The starting design is a 76-residue minibinder that rests its second and third helices against a putative transcriptional regulator from Eubacteriales.

Target sequence: MNIPIKNNIQKLRESRGLIQEDLAEALGVTRTYLSKLENQRFSPGPGLMQKVCLFFGKELGEVFYIAGGDGSGS

Starting binder sequence: DAFIRRFEADIRELEGRAAANPGPSADQVEFRNILQLLRDLFDKYKALKAAGRPEDAAEIESTRKDIEFLIRLLLQ

Folding the sequences together gives this model.
């Protein structure tokens, strides 16, 4: 099973005036990990997804979305 | 409620897929972890609906959207 989850974390973080180190500390990850996540390098697990949503006060679908929405690769 | 019937059907199908693939691979573990989150949210949704409190309306809608997102994610 492949889960191609993308995210809007960079925009949300910047809108709050936070640097990556602030958000990484809040999420319990390294700044490098957060940078890769913001640049869509991997799909986060459900625990991290919940932490992000709780931090920003947003729903899963407001922060994350399913990439690969065209029908050619299904 | 129509959402409860739909969600239950979809979750039962996903649980069947998880049972058919019980191995410890990272993909299977991730599937089961997300499915557990989905089950927890569905139980929360049912409890909120049963309580019927007007002040829970926003939480009910938010929970429903999260359930729909996770079902779409896992059914892909």
């Amino acid at each position: 099973m492949n889960i191609p989850i993308k995210n809007n974390i960079q925009k949300l973080r910047e809108s709050r005036g936070l640097i990556q180190e602030d958000l990484a500390e809040a999420l319990g990850v390294t700044r490098t990990y957060l940078s890769k996540l913001e640049n869509q390098r991997f799909s986060p697990g459900p625990g991290l997804m919940q932490k992000v949503c709780l931090f920003f006060g947003k729903e899963l679908g407001e922060v994350f979305y399913i990439a690969g929405g065209d029908g050619s690769g299904s | 409620d129509a959402f409860i019937r739909r969600f239950e059907a979809d979750i039962r199908e996903l649980e069947g897929r998880a049972a058919a693939n019980p191995g410890p691979s990272a993909d299977q573990v991730e599937f089961r972890n997300i499915l557990q989150l989905l089950r927890d949210l569905f139980d929360k949704y049912k409890a909120l609906k049963a309580a019927g409190r007007p002040e829970d309306a926003a939480e009910i809608e938010s929970t429903r959207k999260d359930i729909e997102f996770l079902i779409r994610l896992l059914l892909q």

Binder helix 2 lies against the target's Met1, Ile3, Pro46 and Gln50. Helix 3 covers a largely hydrophobic patch that includes the target's Ile5, Leu60, Phe64, Tyr65 and Ile66, with acidic Glu59 alongside. All structures and effects on binding here are computed, not measured. Each mutant is compared with the parent, the best design so far, and its replacements carry forward only if it ranks higher.

What happens with L37Y and S62K, where binder Leu37 touches target Pro46 and Gln50, and binder Ser62 meets target Glu59?

Prediction: The mutant ranks about level with the parent, which stays. Both new side chains keep the old partners, and the lysine forms no salt bridge with target Glu59 despite their opposite charges.

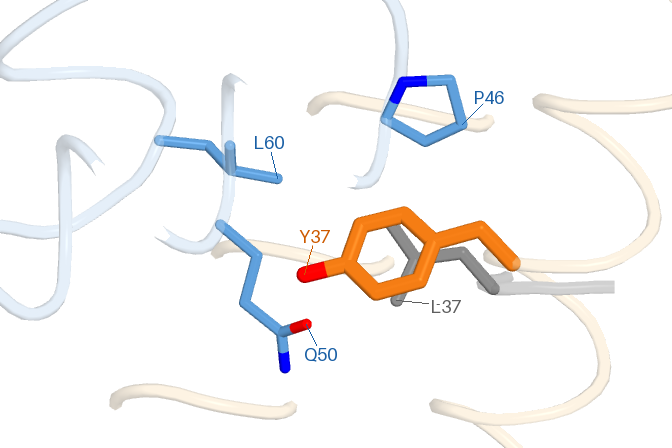
L37Y beside target Pro46, Gln50 and Leu60, with the old side chain gray, the new one orange and target residues blue. Only one of the repeated predictions is pictured each time, with dashes for its possible hydrogen bonds; the text follows the consensus of the predictions, so the two can differ.

Binder Phe31 rests on target Met1, and binder Ile34 on target Pro46. How do F31I and I34L fare?

Prediction: They are predicted to diminish binding. The mutant cannot be placed reliably on the target. Both positions remain hydrophobic, so side-chain shape may matter at one or both.

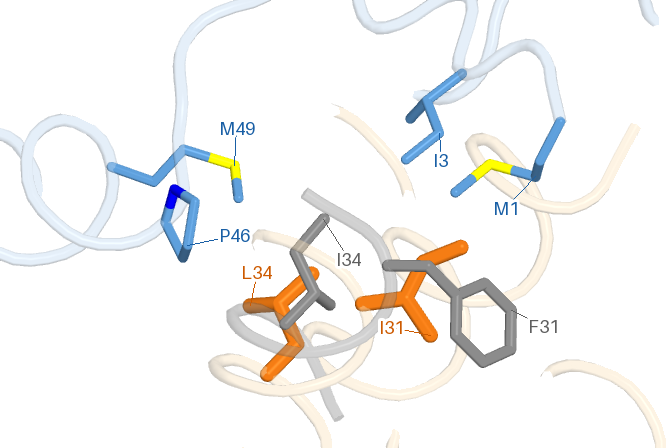
F31I and I34L overlaid on the parent's pose, near target Met1, Ile3, Pro46 and Met49.

Binder Phe69 sits against target Leu60, Gly61, Phe64 and Tyr65, while binder Gln76 touches target Ile66. What follows from F69M and Q76R?

Prediction: Affinity is expected to fall, and the binding geometry is uncertain. Flexible methionine may cover the patch less well than a flat ring, though the arginine could also contribute.

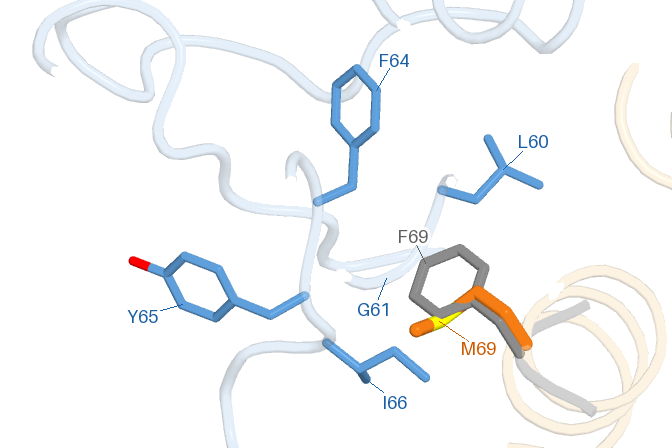
F69M overlaid on the parent's pose, among target Leu60, Gly61, Phe64, Tyr65 and Ile66.

What about L37V, beside target Pro46 and Gln50, with L73G, where the leucine reaches target Ile3, Ile5 and Ile66?

Prediction: This mutant ranks lower, with no dependable model of the complex. Glycine removes a hydrophobic side chain and tends to destabilize helices, either of which could add to any cost of the shorter valine.

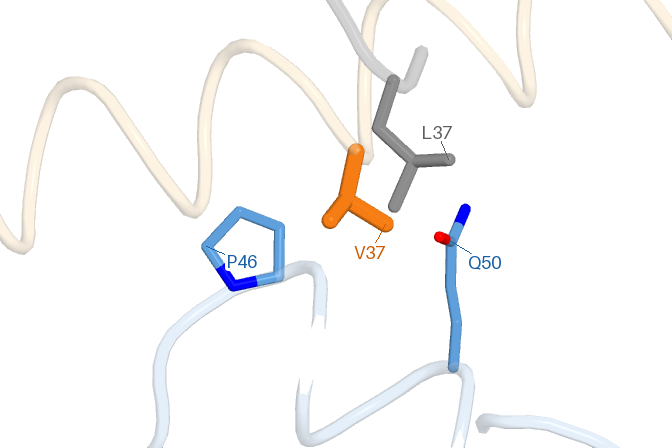
L37V beside target Pro46 and Gln50.

Binder Glu30 lies against target Ile3. How does E30F do alongside L37K, which replaces the leucine on target Pro46 and Gln50?

Prediction: The result is a predicted loss. The new contacts are unclear, but a charged lysine may suit the nonpolar proline ring poorly, obscuring whatever the phenylalanine does.

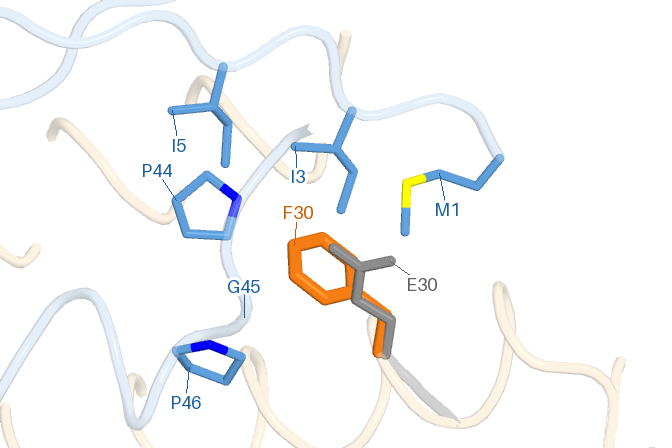
E30F overlaid on the parent's pose, near target Met1, Ile3, Ile5 and Pro44 to Pro46.

Binder Asp66 touches target Leu60 and hydrogen-bonds to its backbone. What comes of D66N together with I34T, at the contact with target Pro46?

Prediction: The pair is expected to reduce affinity, and no clear pose emerges. Neutral asparagine may accept the backbone hydrogen bond less strongly, while threonine offers the proline less nonpolar surface.

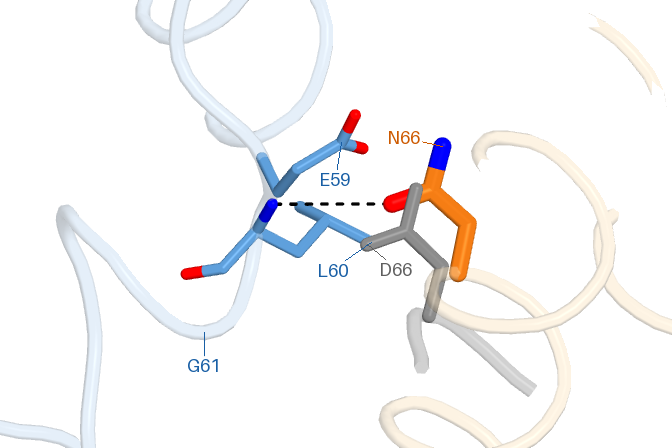
D66N beside target Glu59, Leu60 and Gly61.

Binder Lys65 only grazes target Glu59, and binder Leu73 contacts target Ile3, Ile5 and Ile66. What do K65R and L73I do?

Prediction: They are predicted to boost binding, and this mutant becomes the parent. The arginine forms a salt bridge with target Glu59, and the isoleucine keeps the leucine's partners. Binder Asn33 now meets target Pro46, while binder Asp66 comes near the like-charged target Glu59. The salt bridge plausibly helps, although neither replacement is tested alone.

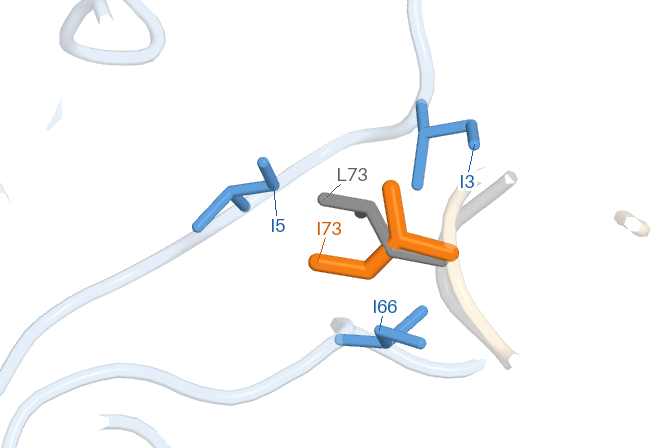
L73I among target Ile3, Ile5 and Ile66.

In this parent, binder Ser62 hydrogen-bonds to target Glu59, and binder Leu37 still meets target Pro46 and Gln50. How do L37V and S62A compare?

Prediction: The mutant ranks far lower, and its placement is uncertain. Alanine lacks the hydroxyl needed for that hydrogen bond, and valine may fall short of the surface leucine reaches.

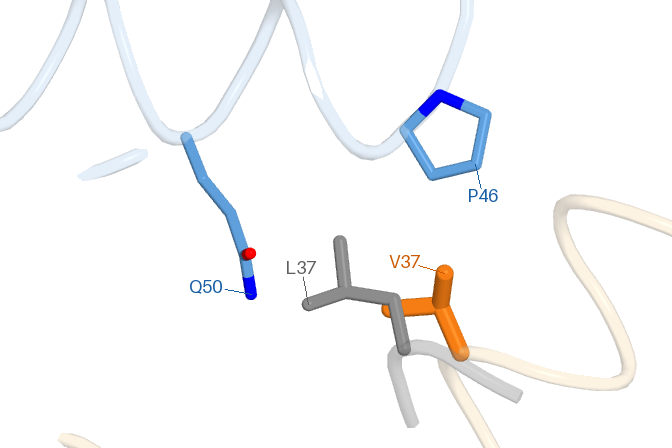
L37V next to target Pro46 and Gln50.

What if I34N and I73M replace the binder isoleucines that touch, respectively, target Pro46 and target Ile3, Ile5 and Ile66?

Prediction: A large loss of affinity is expected. Without a trustworthy pose, the likely suspects are a polar amide facing the proline and a flexible chain replacing a compact, branched one.

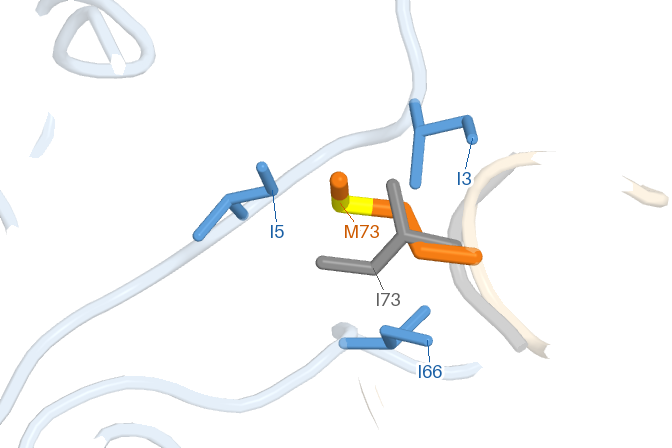
I73M overlaid on the parent's pose, near target Ile3, Ile5 and Ile66.

How does L37I, at target Pro46 and Gln50, combine with F69L, where the ring covers target Leu60, Gly61, Phe64 and Tyr65?

Prediction: Together they are predicted to diminish binding sharply, leaving the interface unresolved. Leucine may not match the ring's broad face, and isoleucine branches closer to the backbone than the residue it replaces.

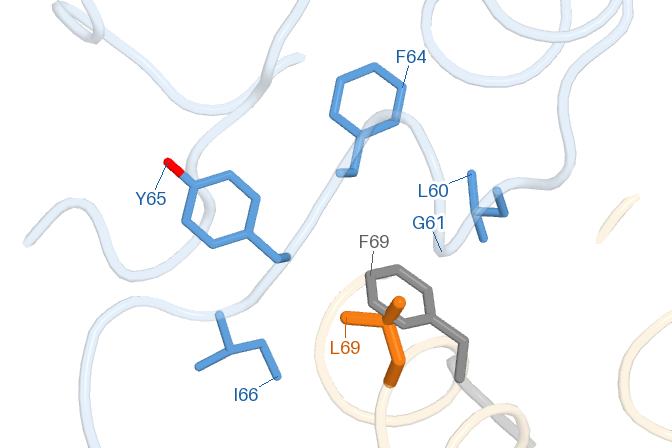
F69L among target Leu60, Gly61, Phe64, Tyr65 and Ile66.

Binder Glu30 now just brushes target Ser43, while binder Asn33 rests on target Pro46. What is the effect of E30W and N33E?

Prediction: The predicted gain is large, and both replacements pass into the parent. The tryptophan contacts target Met1, Ile5 and Ser43 and hydrogen-bonds to the backbone of target Pro44, while the glutamate stays on target Pro46. The indole, offering both a wide surface and an NH donor, seems well suited here, though the gain belongs to the pair.

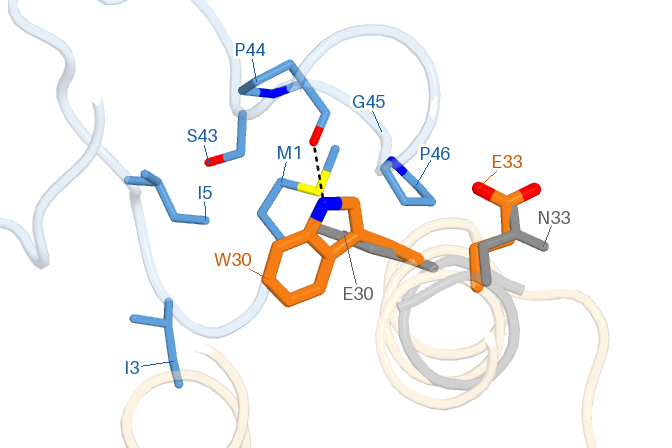
E30W and N33E near target Met1, Ile3, Ile5 and Ser43 to Pro46.

Binder Leu37 faces target Pro46 and Gln50, and binder Phe69 target Leu60, Gly61, Phe64 and Tyr65. Where does a mutant with L37F and F69H rank?

Prediction: It ranks far lower. The new phenylalanine adds a contact with target Leu60. The histidine hydrogen-bonds to the backbone of target Phe64 but loses target Tyr65, and binder Arg72 leaves target Ile66. A hydrogen bond may not repay placing a smaller, polar ring on this hydrophobic patch.

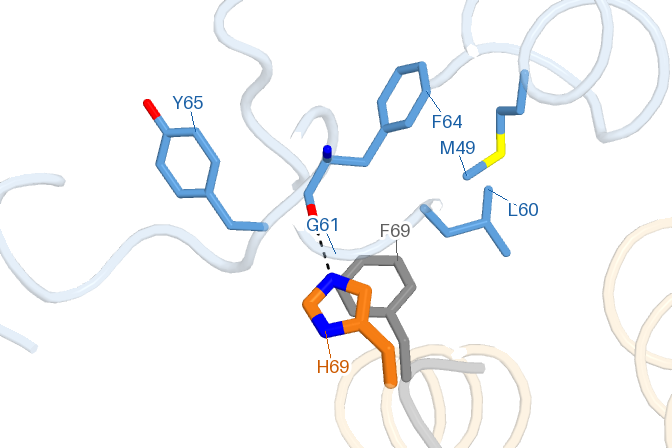
F69H among target Met49, Leu60, Gly61, Phe64 and Tyr65.

Binder Ile34 and Leu37 share target Pro46, the leucine also touching target Gln50. What do I34K and L37F bring?

Prediction: They are expected to reduce affinity greatly. No reliable arrangement is found, perhaps because burying lysine's charge against the proline is costly.

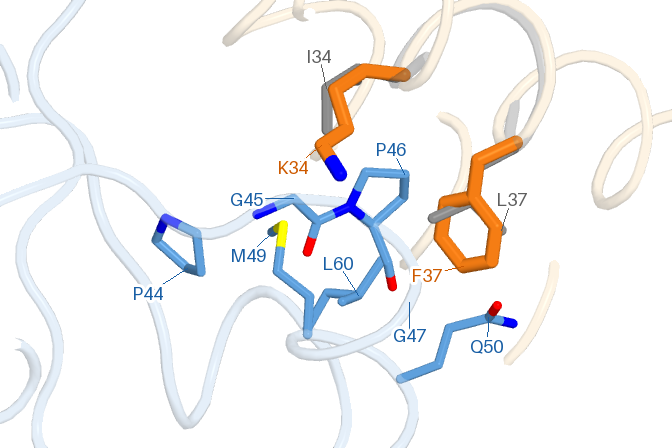
I34K and L37F overlaid on the parent's pose, near target residues including Pro46, Met49, Gln50 and Leu60.

Binder Asp27 touches target Met1 and hydrogen-bonds to its backbone, and binder Trp30 engages target Met1, Ile5, Ser43 and Pro44. How do D27F and W30I fare?

Prediction: Modelled binding drops steeply, and the pose is in doubt. Neither new side chain can form a hydrogen bond, and isoleucine is much smaller than tryptophan, which may explain the loss.

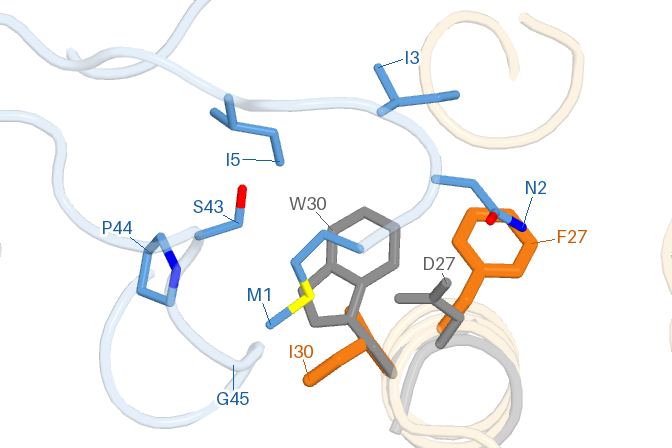
D27F and W30I overlaid on the parent's pose, near target residues including Met1, Ile5, Ser43 and Pro44.

What happens when L37I, at target Pro46 and Gln50, accompanies S62K, where the serine hydrogen-bonds to target Glu59?

Prediction: There is a large predicted loss. Both positions keep their partners, but the hydrogen bond disappears and no salt bridge takes its place. S62K was also in the mutant that ranked level, so the isoleucine or the changed parent may matter.

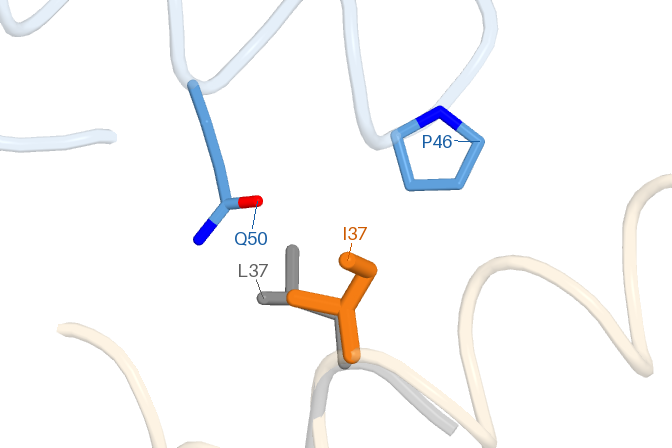
L37I beside target Pro46 and Gln50.

Binder Leu37 lies on target Pro46 and Gln50, and binder Ile73 now on target Ile5 and Ile66. What follows from L37Y and I73V?

Prediction: They are expected to enhance affinity greatly, making this mutant the parent. Both keep the same partners, and binder Arg72 loses its contact with target Ile66, so the contacts do not explain the gain. L37Y earlier made little difference when paired with S62K, so its own share is uncertain.

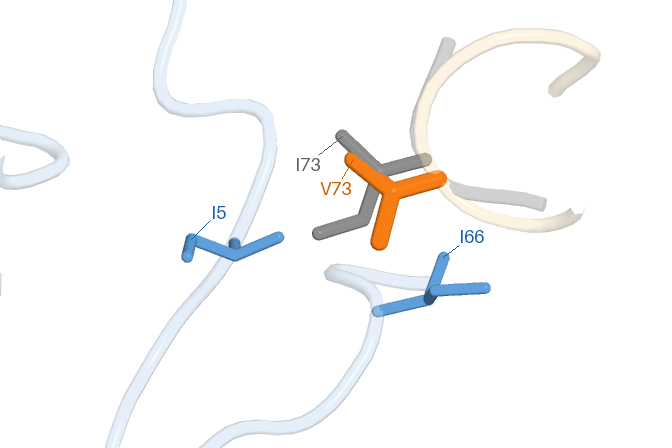
I73V beside target Ile5 and Ile66.

Binder Trp30 now touches target Pro4, Ile5 and Ser43 and bonds to the Pro44 backbone, while binder Tyr37 covers target Pro46 and Gln50. How do W30M and Y37V compare?

Prediction: The mutant ranks lower. The valine keeps the tyrosine's partners, but the methionine touches only target Gly45. Losing the indole's packing and hydrogen bond is a likely contributor.

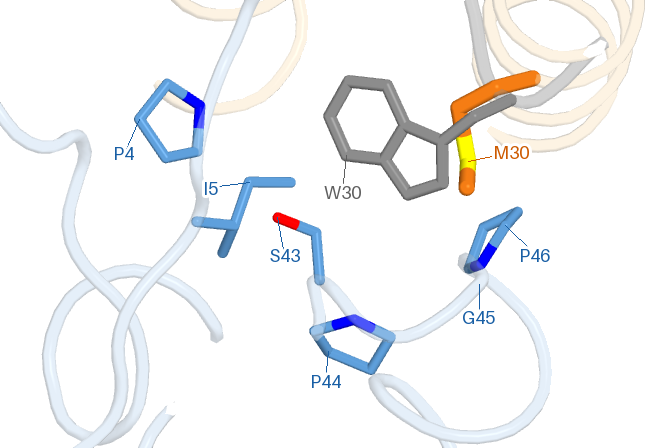
W30M near target Pro4, Ile5 and Ser43 to Pro46.

The best design overall carries E30W, N33E, L37Y, K65R and L73V relative to the start. It ranks far higher than the starting design, and its interface is predicted with confidence.

Final binder sequence: DAFIRRFEADIRELEGRAAANPGPSADQVWFREILQYLRDLFDKYKALKAAGRPEDAAEIESTRRDIEFLIRVLLQ

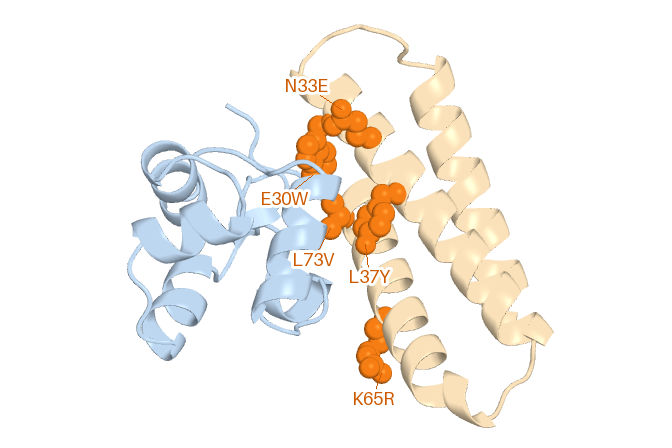
The final complex, with the target pale blue, the binder pale orange and side chains that differ from the start as orange spheres.

Because replacements always come in pairs, what this target wants at any one position is an inference. On binder helix 2, the predictions favor tryptophan at position 30, lying against target Pro4, Ile5 and Ser43 and donating a hydrogen bond to the Pro44 backbone. They also favor surrounding target Pro46 with binder Glu33, hydrophobic Ile34 and aromatic Tyr37, the last reaching target Gln50 as well.

On helix 3, they favor binder Phe69 on the patch formed by target Leu60, Gly61, Phe64 and Tyr65, with binder Leu70 alongside, and a compact, branched residue such as valine at position 73 against target Ile5 and Ile66. Polar contacts complete the site: binder Arg65 pairs with target Glu59, binder Ser62 sits against the same glutamate, and binder Asp66 hydrogen-bonds to the backbone of target Leu60.

In the combinations tried, the predictions disfavor trading binder Trp30 for a smaller nonaromatic residue, putting polar or charged side chains at position 34, placing valine, isoleucine or lysine at 37, and using glycine or methionine at 73. They also disfavor the mutants that exchange binder Phe69 for methionine, leucine or histidine, which suggests that this target rewards shape as well as hydrophobicity.